Q: The target is a phosphoesterase from Thermoproteota, possibly a single domain of it.

Target sequence: MIFMLIGVVSDSHDNVSRLDQAVELLNDRGVDIVFHLGDIVSPFTLRVLGGLEAEVHVLYGNNDGDKLLLAHVAKENGLNIHEPPFTIEVSGYKVIAIHGWGSKEDTKYIVDSLAYSGRYDIVLYGHTHEVDVRKIGKTLVVNPGELHGYLSRKSTIAIIDLEKLSVEVVEL

Starting minibinder: SNSMKFNILDNGDTLVLVRRELRPEDLTSDHGDAIIDREAGYIYFYYLNGRQISADEYYRLLAQ

A model of the two together, with the target as the first chain:
């Protein structure tokens, strides 16, 4: 199976309106696979993500409660849910997805270390609530920013084009 | 909607295309090499490593 477009969203928290908008946009763009990098993952969030036509991978965030319930709801909505770190190969590209922990500085240090390892083509992360698009060696590093928009006053998602290895950050 | 498109070139240079919704004040302001599309309702800014460049330069670098 050839996937050309990856959607990346993170830190949707309780902003259902922005999550609905993200789902609509990603479907309209014909995105093939979507990563939700966590925070907050709830039964309600998972039901909204069930509207995606793409293959969906959700990471547990730092503050997600009943993981058994969340796994059941994810399955009911055709979603895949994972403990971070999660790795998958997408059209020959090695992708690692994490959420992050602690300070923004510590998270970026871990992300930089993963990128410098040379083991991955794409590193996806959240938690910092800041858009970050960089290349370290061969590795593309992407943080889509926060979907909820409360901290940065911007609600954003990212779309990665695997043919061009370009990244588009879209403000909702 | 607003967007930023990143293309990181083989030499490590970063090209960024910023698309922003056009505001009334944009029509009377100096935006340098930015391109206004009144019909679509957008203004486009082109950057190389954070420095604004022309659309022509942007696409020439992207095509390399």
């Amino acid at each position: 199976m050839i996937f050309m477009l990856i959607g990346v969203v993170s830190d949707s928290h309780d902003n259902v309106s922005r999550l609905d908008q993200a789902v609509e946009l990603l479907n309209d763009r014909g995105v093939d696979i979507v990563f939700h990098l966590g925070d907050i993952v709830s039964p309600f969030t998972l039901r909204v993500l069930g509207g995606l036509e793409a293959e969906v991978h959700v990471l547990y965030g730092n503050n997600d409660g009943d993981k058994l319930l969340l796994a059941h709801v994810a399955k009911e909505n055709g979603l895949n849910i994972h403990e971070p770190p999660f790795t998958i190969e997408v059209s020959g590209y090695k992708v690692i997805a994490i959420h992050g922990w602690g300070s923004k500085e510590d998270t970026k240090y871990i992300v930089d270390s993963l990128a410098y390892s040379g083991r991955y083509d794409i590193v996806l992360y959240g938690h910092t609530h800041e858009v970050d698009v960089r290349k370290i060696g061969k590795t593309l590093v992407v943080n889509p920013g926060e979907l909820h928009g409360y901290l940065s006053r911007k609600s954003t998602i990212a779309i990665i084009d695997l043919e061009k290895l370009s990244v588009e950050v879209v403000e909702l | 909607s607003n967007s930023m498109k990143f293309n990181i070139l083989d030499n490590g240079d970063t090209l960024v295309l910023v698309r922003r919704e056009l505001r009334p004040e944009d029509l009377t302001s100096d935006h340098g090499d930015a391109i206004i599309d009144r019909e679509a309702g957008y203004i486009y800014f082109y950057y190389l490593n954070g420095r604004q460049i022309s659309a022509d330069e942007y696409y020439r670098l992207l095509a390399q």

A: All structures and outcomes here come from computation, and none is measured in an experiment.

Q: The first mutant pairs S3I with K5E. In the binder's first strand, S3 rests against the target's E168 and V170, and K5 sits near the like-charged target K164. Is the pair predicted to be good or bad for binding?

A: Bad, so the starting design remains the incumbent. I3 keeps the contact with E168 but loses V170, and E5 only grazes the target's S166, V167 and E168. Glutamate may trade repulsion from K164 for repulsion from E168, though either substitution could be responsible.

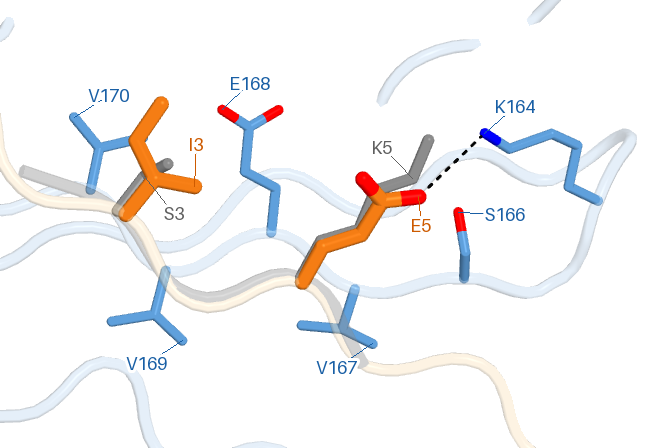
S3I and K5E beside target K164 and S166 to V170, with old side chains in gray, new ones in orange and target residues in blue. Throughout, dashed lines are the polar contacts of just the one model drawn; the text counts only contacts that most of the models share.

Q: Binder I8, further along that strand, lies against target R134 and K135. True or false: I8V is predicted to outperform the incumbent.

A: False, it is predicted to underperform. V8 touches K135 but no longer R134. Valine keeps isoleucine's branched shape with one carbon fewer, so it may fit less snugly, although the lost contact alone does not establish the cause.

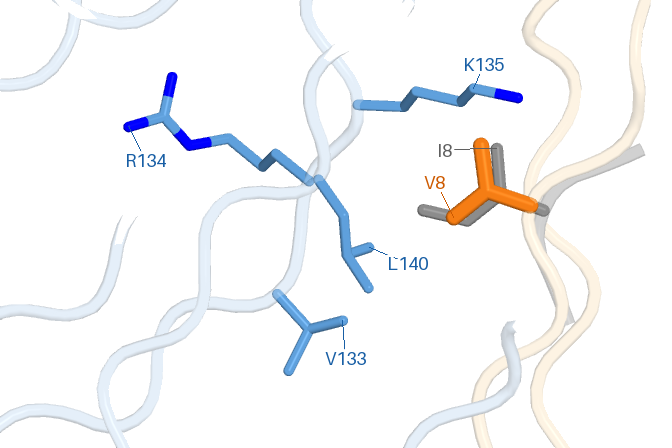
I8V with target V133, R134, K135 and L140.

Q: Binder M4 makes a backbone hydrogen bond with target V169 and also leans on it. After M4L, does predicted binding go down?

A: No, it stays about level, and M4 is kept. L4 holds the backbone bond but gives up the packing, which suggests that the main chain matters more here than methionine's side chain.

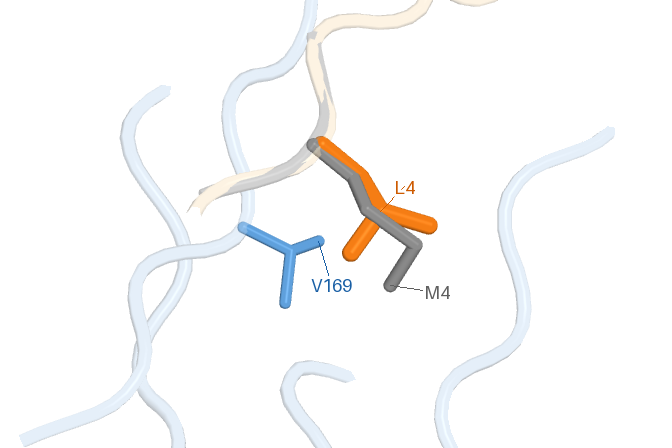
M4L with target V169.

Q: Binder F6 nestles against target V133, V167 and V169, with a backbone hydrogen bond to V167, while N7 only brushes target S166. What does F6L with N7D do to the predicted strength of the complex?

A: It weakens it greatly, and no reliable binding arrangement emerges, so there are no new contacts to describe. Leucine may cover the three valines less well than an aromatic ring, and aspartate adds a charge, but this mutant cannot separate the two effects.

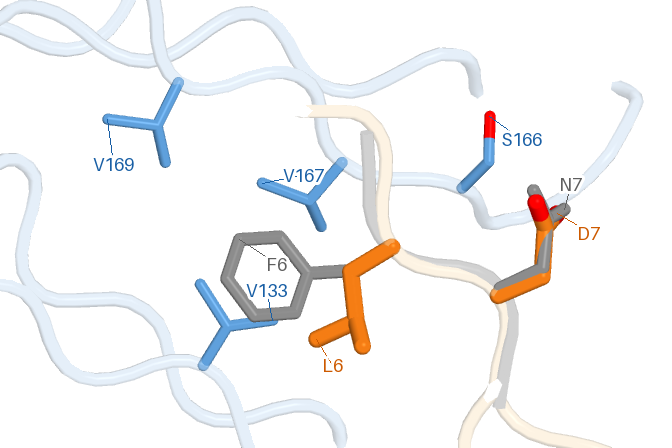
F6L and N7D, laid onto the incumbent's pose, with target V133, S166, V167 and V169.

Q: Back at binder I8, which contacts target R134 and K135, is I8P likely to be harmful to binding?

A: No, it is predicted to be beneficial, and this mutant becomes the incumbent. P8 sits against K135, and the binder's loop residue D10 gains a salt bridge with that same lysine. Proline restricts the backbone and may steer D10 into place. Both valine and proline lose R134, so that contact does not explain their opposite outcomes.

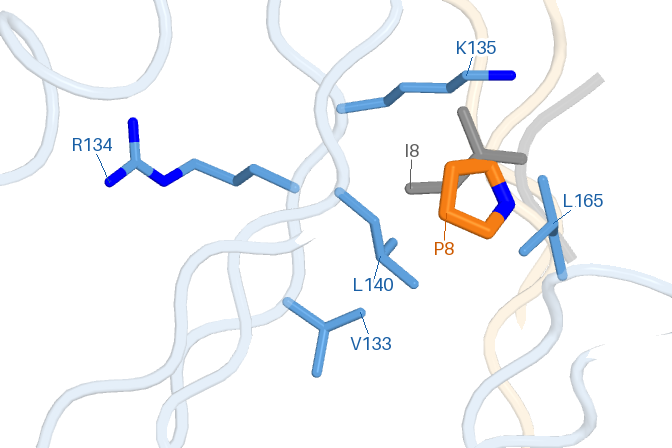
I8P with target V133, R134, K135, L140 and L165.

Q: S1, at the binder's flexible tip, makes only glancing contact with target V170 and E171. Could S1Q cost the binder some of its grip?

A: No, the predicted grip stays about as before, and S1 is retained. The longer glutamine does settle against V170, but a contact from a mobile chain end probably contributes little.

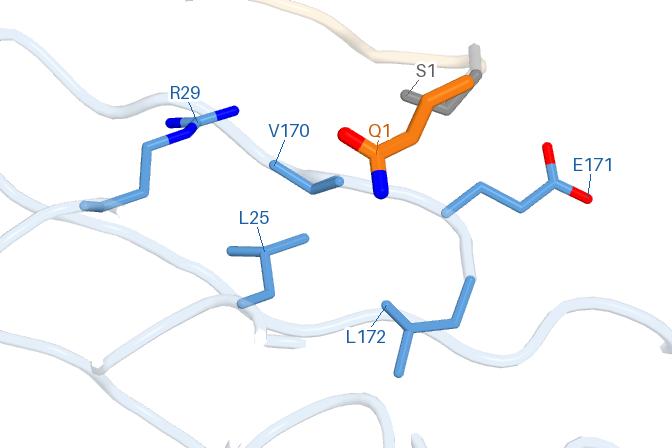
S1Q with target L25, R29, V170, E171 and L172.

Q: Binder K5 still lies close to the positive charge of target K164. Good or bad for predicted binding: K5L?

A: Good, and the new incumbent carries L5 along with P8. Leucine removes the like-charge pairing and packs against target E168. The likely lesson is that a glutamate offers more than a charge, because its carbon stem can support a hydrophobic neighbor.

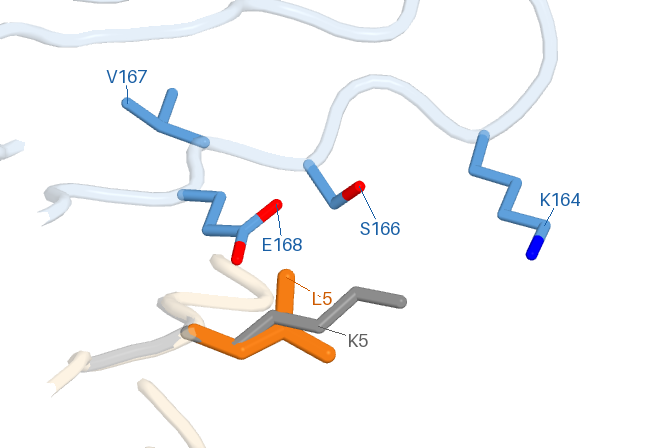
K5L with target K164, S166, V167 and E168.

Q: In this incumbent, binder F6 covers target V133 and V169 and keeps its backbone bond to V167. True or false: F6Y would bind better in the predictions.

A: False, the two would roughly tie, so F6 stays. Y6 makes the same contacts, and binder S3 picks up packing with target V170. The aromatic ring seems to do the work, with the added hydroxyl tolerated but unrewarded.

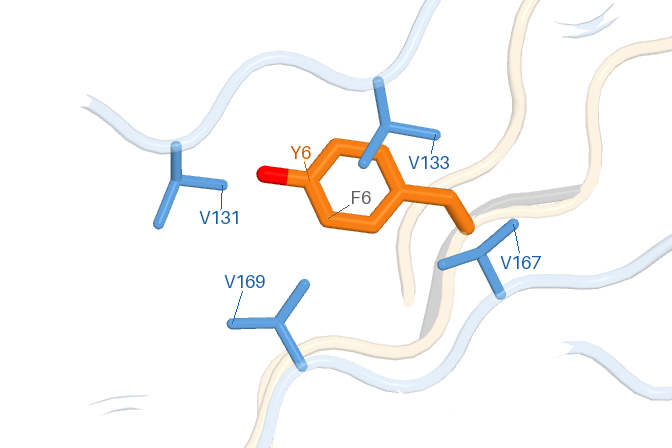
F6Y with target V131, V133, V167 and V169.

Q: Binder S3 now only skims target E168, V169 and V170, and L9 hardly reaches target K135. With S3M and L9F together, does predicted binding go down?

A: Yes, steeply, and the binder shifts on the target. M3 lies against E168, while F9 is still only marginally in touch with K135. The extra bulk may disturb how the strand sits, but the contacts do not reveal which substitution is to blame.

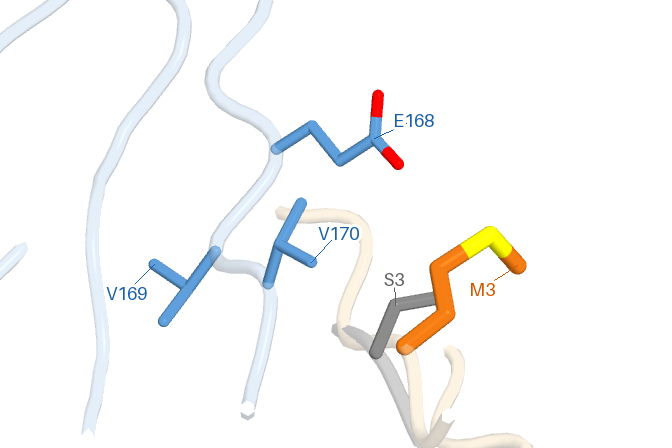
S3M, one of this mutant's two substitutions, with target E168, V169 and V170.

Q: Binder L5 rests on target E168, and N7 just brushes target S166. What does L5I with N7D do to the modelled strength of the complex?

A: It weakens it. I5 still rests on E168 and D7 still brushes S166, so the contacts offer no explanation. Isoleucine's different branching or aspartate's charge could matter. N7D appears in two losing mutants, but never alone.

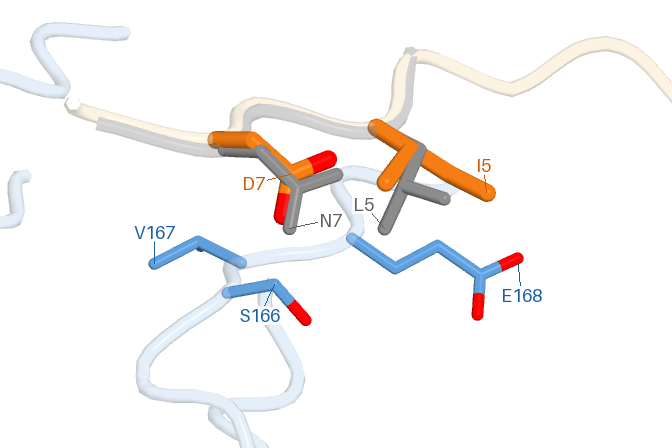
L5I and N7D with target S166, V167 and E168.

Q: Binder L9 has only that faint contact with target K135. Is L9Y likely to be harmful?

A: Yes, the prediction is that it hurts binding. Y9 makes no lasting contact with the target, although binder S3 gains packing with target E168. The effect may be indirect, with a large ring unsettling the binder next to P8 and D10. That would also fit the loss in the mutant containing L9F.

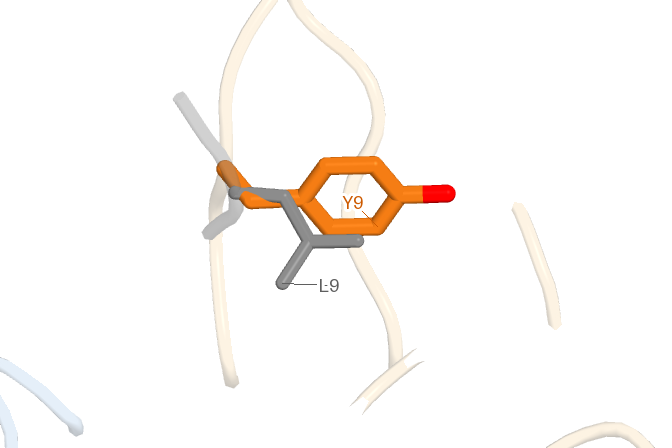
L9Y, with no target residue close enough to be drawn.

Q: Could L5A, which shortens the binder leucine lying on target E168, cost some grip?

A: Yes, the predicted grip loosens. A5 scarcely reaches target V167 and E168, and new packing between binder F6 and V167 does not compensate. Alanine is uncharged too, so leucine's advantage probably includes its reach as well as its neutrality.

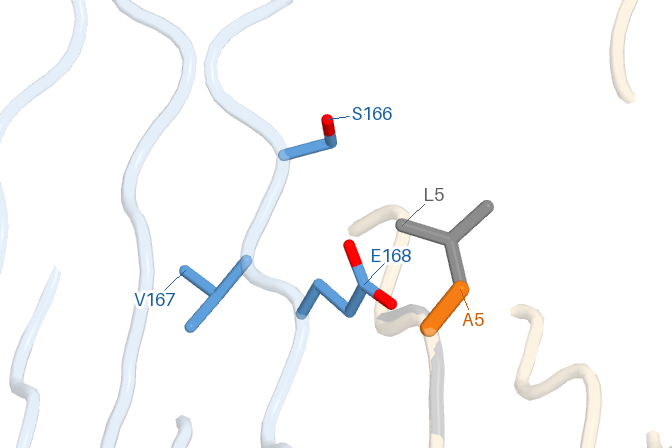
L5A with target S166, V167 and E168.

Q: Binder F6 sits on target V133 and V169 and bonds to the backbone of V167, while D10 forms the salt bridge with target K135. Good or bad for predicted binding: F6N with D10F?

A: Very bad, with no dependable placement of the binder. Asparagine is a small, polar substitute for a ring on a hydrophobic patch, and phenylalanine cannot form a salt bridge. Both losses are plausible causes, and their shares are unknown.

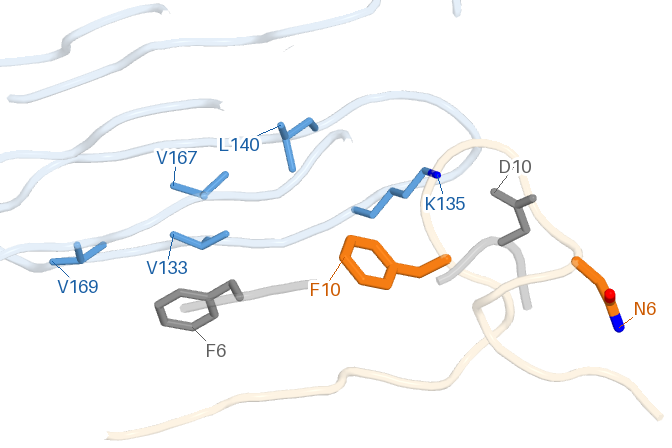
F6N and D10F, laid onto the incumbent's pose, with target V133, K135, L140, V167 and V169.

Q: Binder loop residue N2 lies against target E171 and holds it through a backbone hydrogen bond and a further hydrogen bond. F6 has its usual contacts with target V133, V167 and V169. True or false: N2Q with F6L is predicted to beat the incumbent.

A: False, it falls far behind. Q2 keeps the backbone bond and packing but loses the additional hydrogen bond. L6 keeps the same partners as F6, and packing even increases elsewhere, between binder S3 and target E168 and V170, and between binder P8 and target R134. More contacts need not mean a better fit. Both mutants containing F6L fare very poorly, which hints that the ring matters, though neither isolates it.

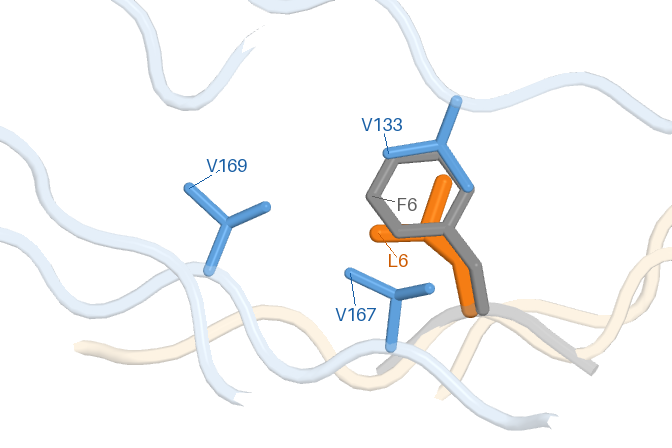
F6L, one of this mutant's two substitutions, with target V133, V167 and V169.

Q: Take binder F6 alone, with its ring on target V133 and V169 and its backbone bonded to V167. After F6P, does predicted binding go down?

A: Yes, drastically, and no credible bound arrangement is found. Proline removes both the ring and the backbone NH that strand pairing uses, probably undoing packing and hydrogen bonding together. It suits position 8, where the incumbent has no backbone bond to the target to lose.

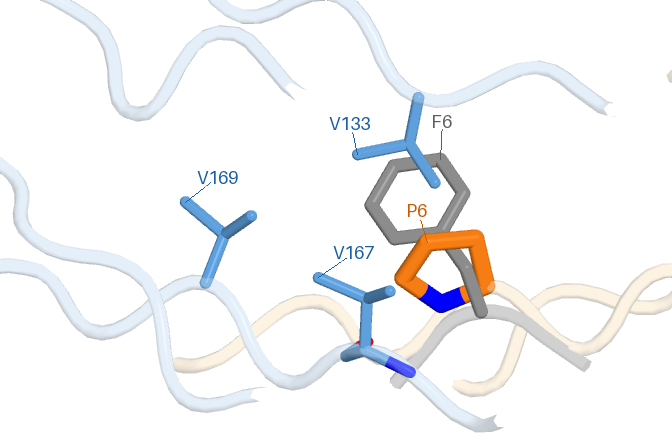
F6P, laid onto the incumbent's pose, with target V133, V167 and V169.

Q: Binder M4 has its backbone bond and packing with target V169, and loop residue G32 has no consistent target contact. What does M4R with G32K do to the predicted strength of the complex?

A: It strengthens it, and both substitutions are carried forward. R4 keeps the backbone bond without the packing, K32 stays clear of the target, and binder S3 gains packing with target E168 and V170. Added positive charge might suit this glutamate-bearing edge of the target, but no new salt bridge appears, and neither substitution can be credited alone.

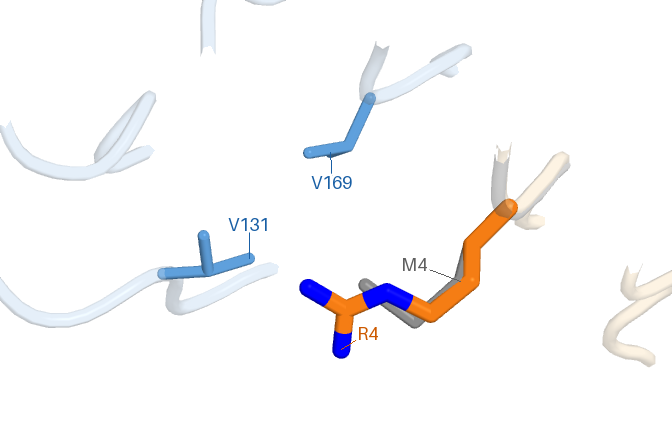
M4R, one of this mutant's two substitutions, with target V131 and V169.

Q: Which design is best overall?

A: That last mutant, which carries M4R, K5L, I8P and G32K and is predicted to bind far better than the start.

Final sequence: SNSRLFNPLDNGDTLVLVRRELRPEDLTSDHKDAIIDREAGYIYFYYLNGRQISADEYYRLLAQ

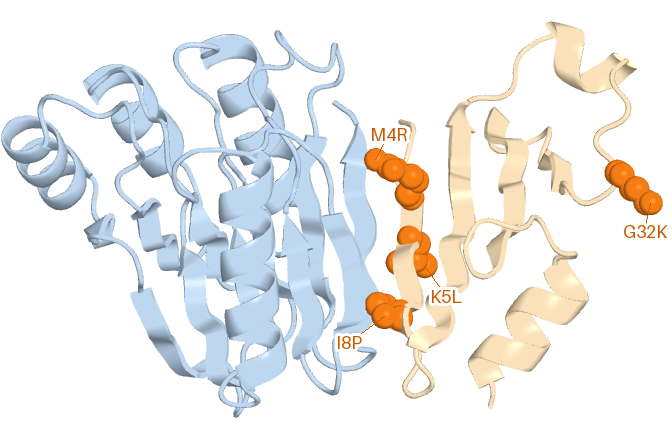
The final complex, with the target in pale blue, the binder in pale orange and the side chains that differ from the start as orange spheres.

Q: What does this target want from a binder?

A: The predictions favor a strand paired along the target's own, with backbone hydrogen bonds from binder positions 2, 4 and 6 to target E171, V169 and V167. Position 6 appears to be the anchor and suits an aromatic ring, phenylalanine or tyrosine, over target V133, V167 and V169. Position 5 favors leucine, uncharged and long enough to lie on target E168. Proline at 8 packs against target K135 and comes with a salt bridge from D10 to that lysine. Asparagine at 2 and serine at 3 are worth keeping, although their replacements appear only in pairs. Position 4 accepts methionine, leucine or, alongside K32, arginine, with its backbone bond intact.

The predictions argue against proline at 6, lysine or alanine at 5, valine at 8 and tyrosine at 9. With less certainty, because the evidence comes from double mutants, they also discourage other nonaromatic residues at 6, larger hydrophobic residues at 3, aspartate at 7 and giving up the charge at 10.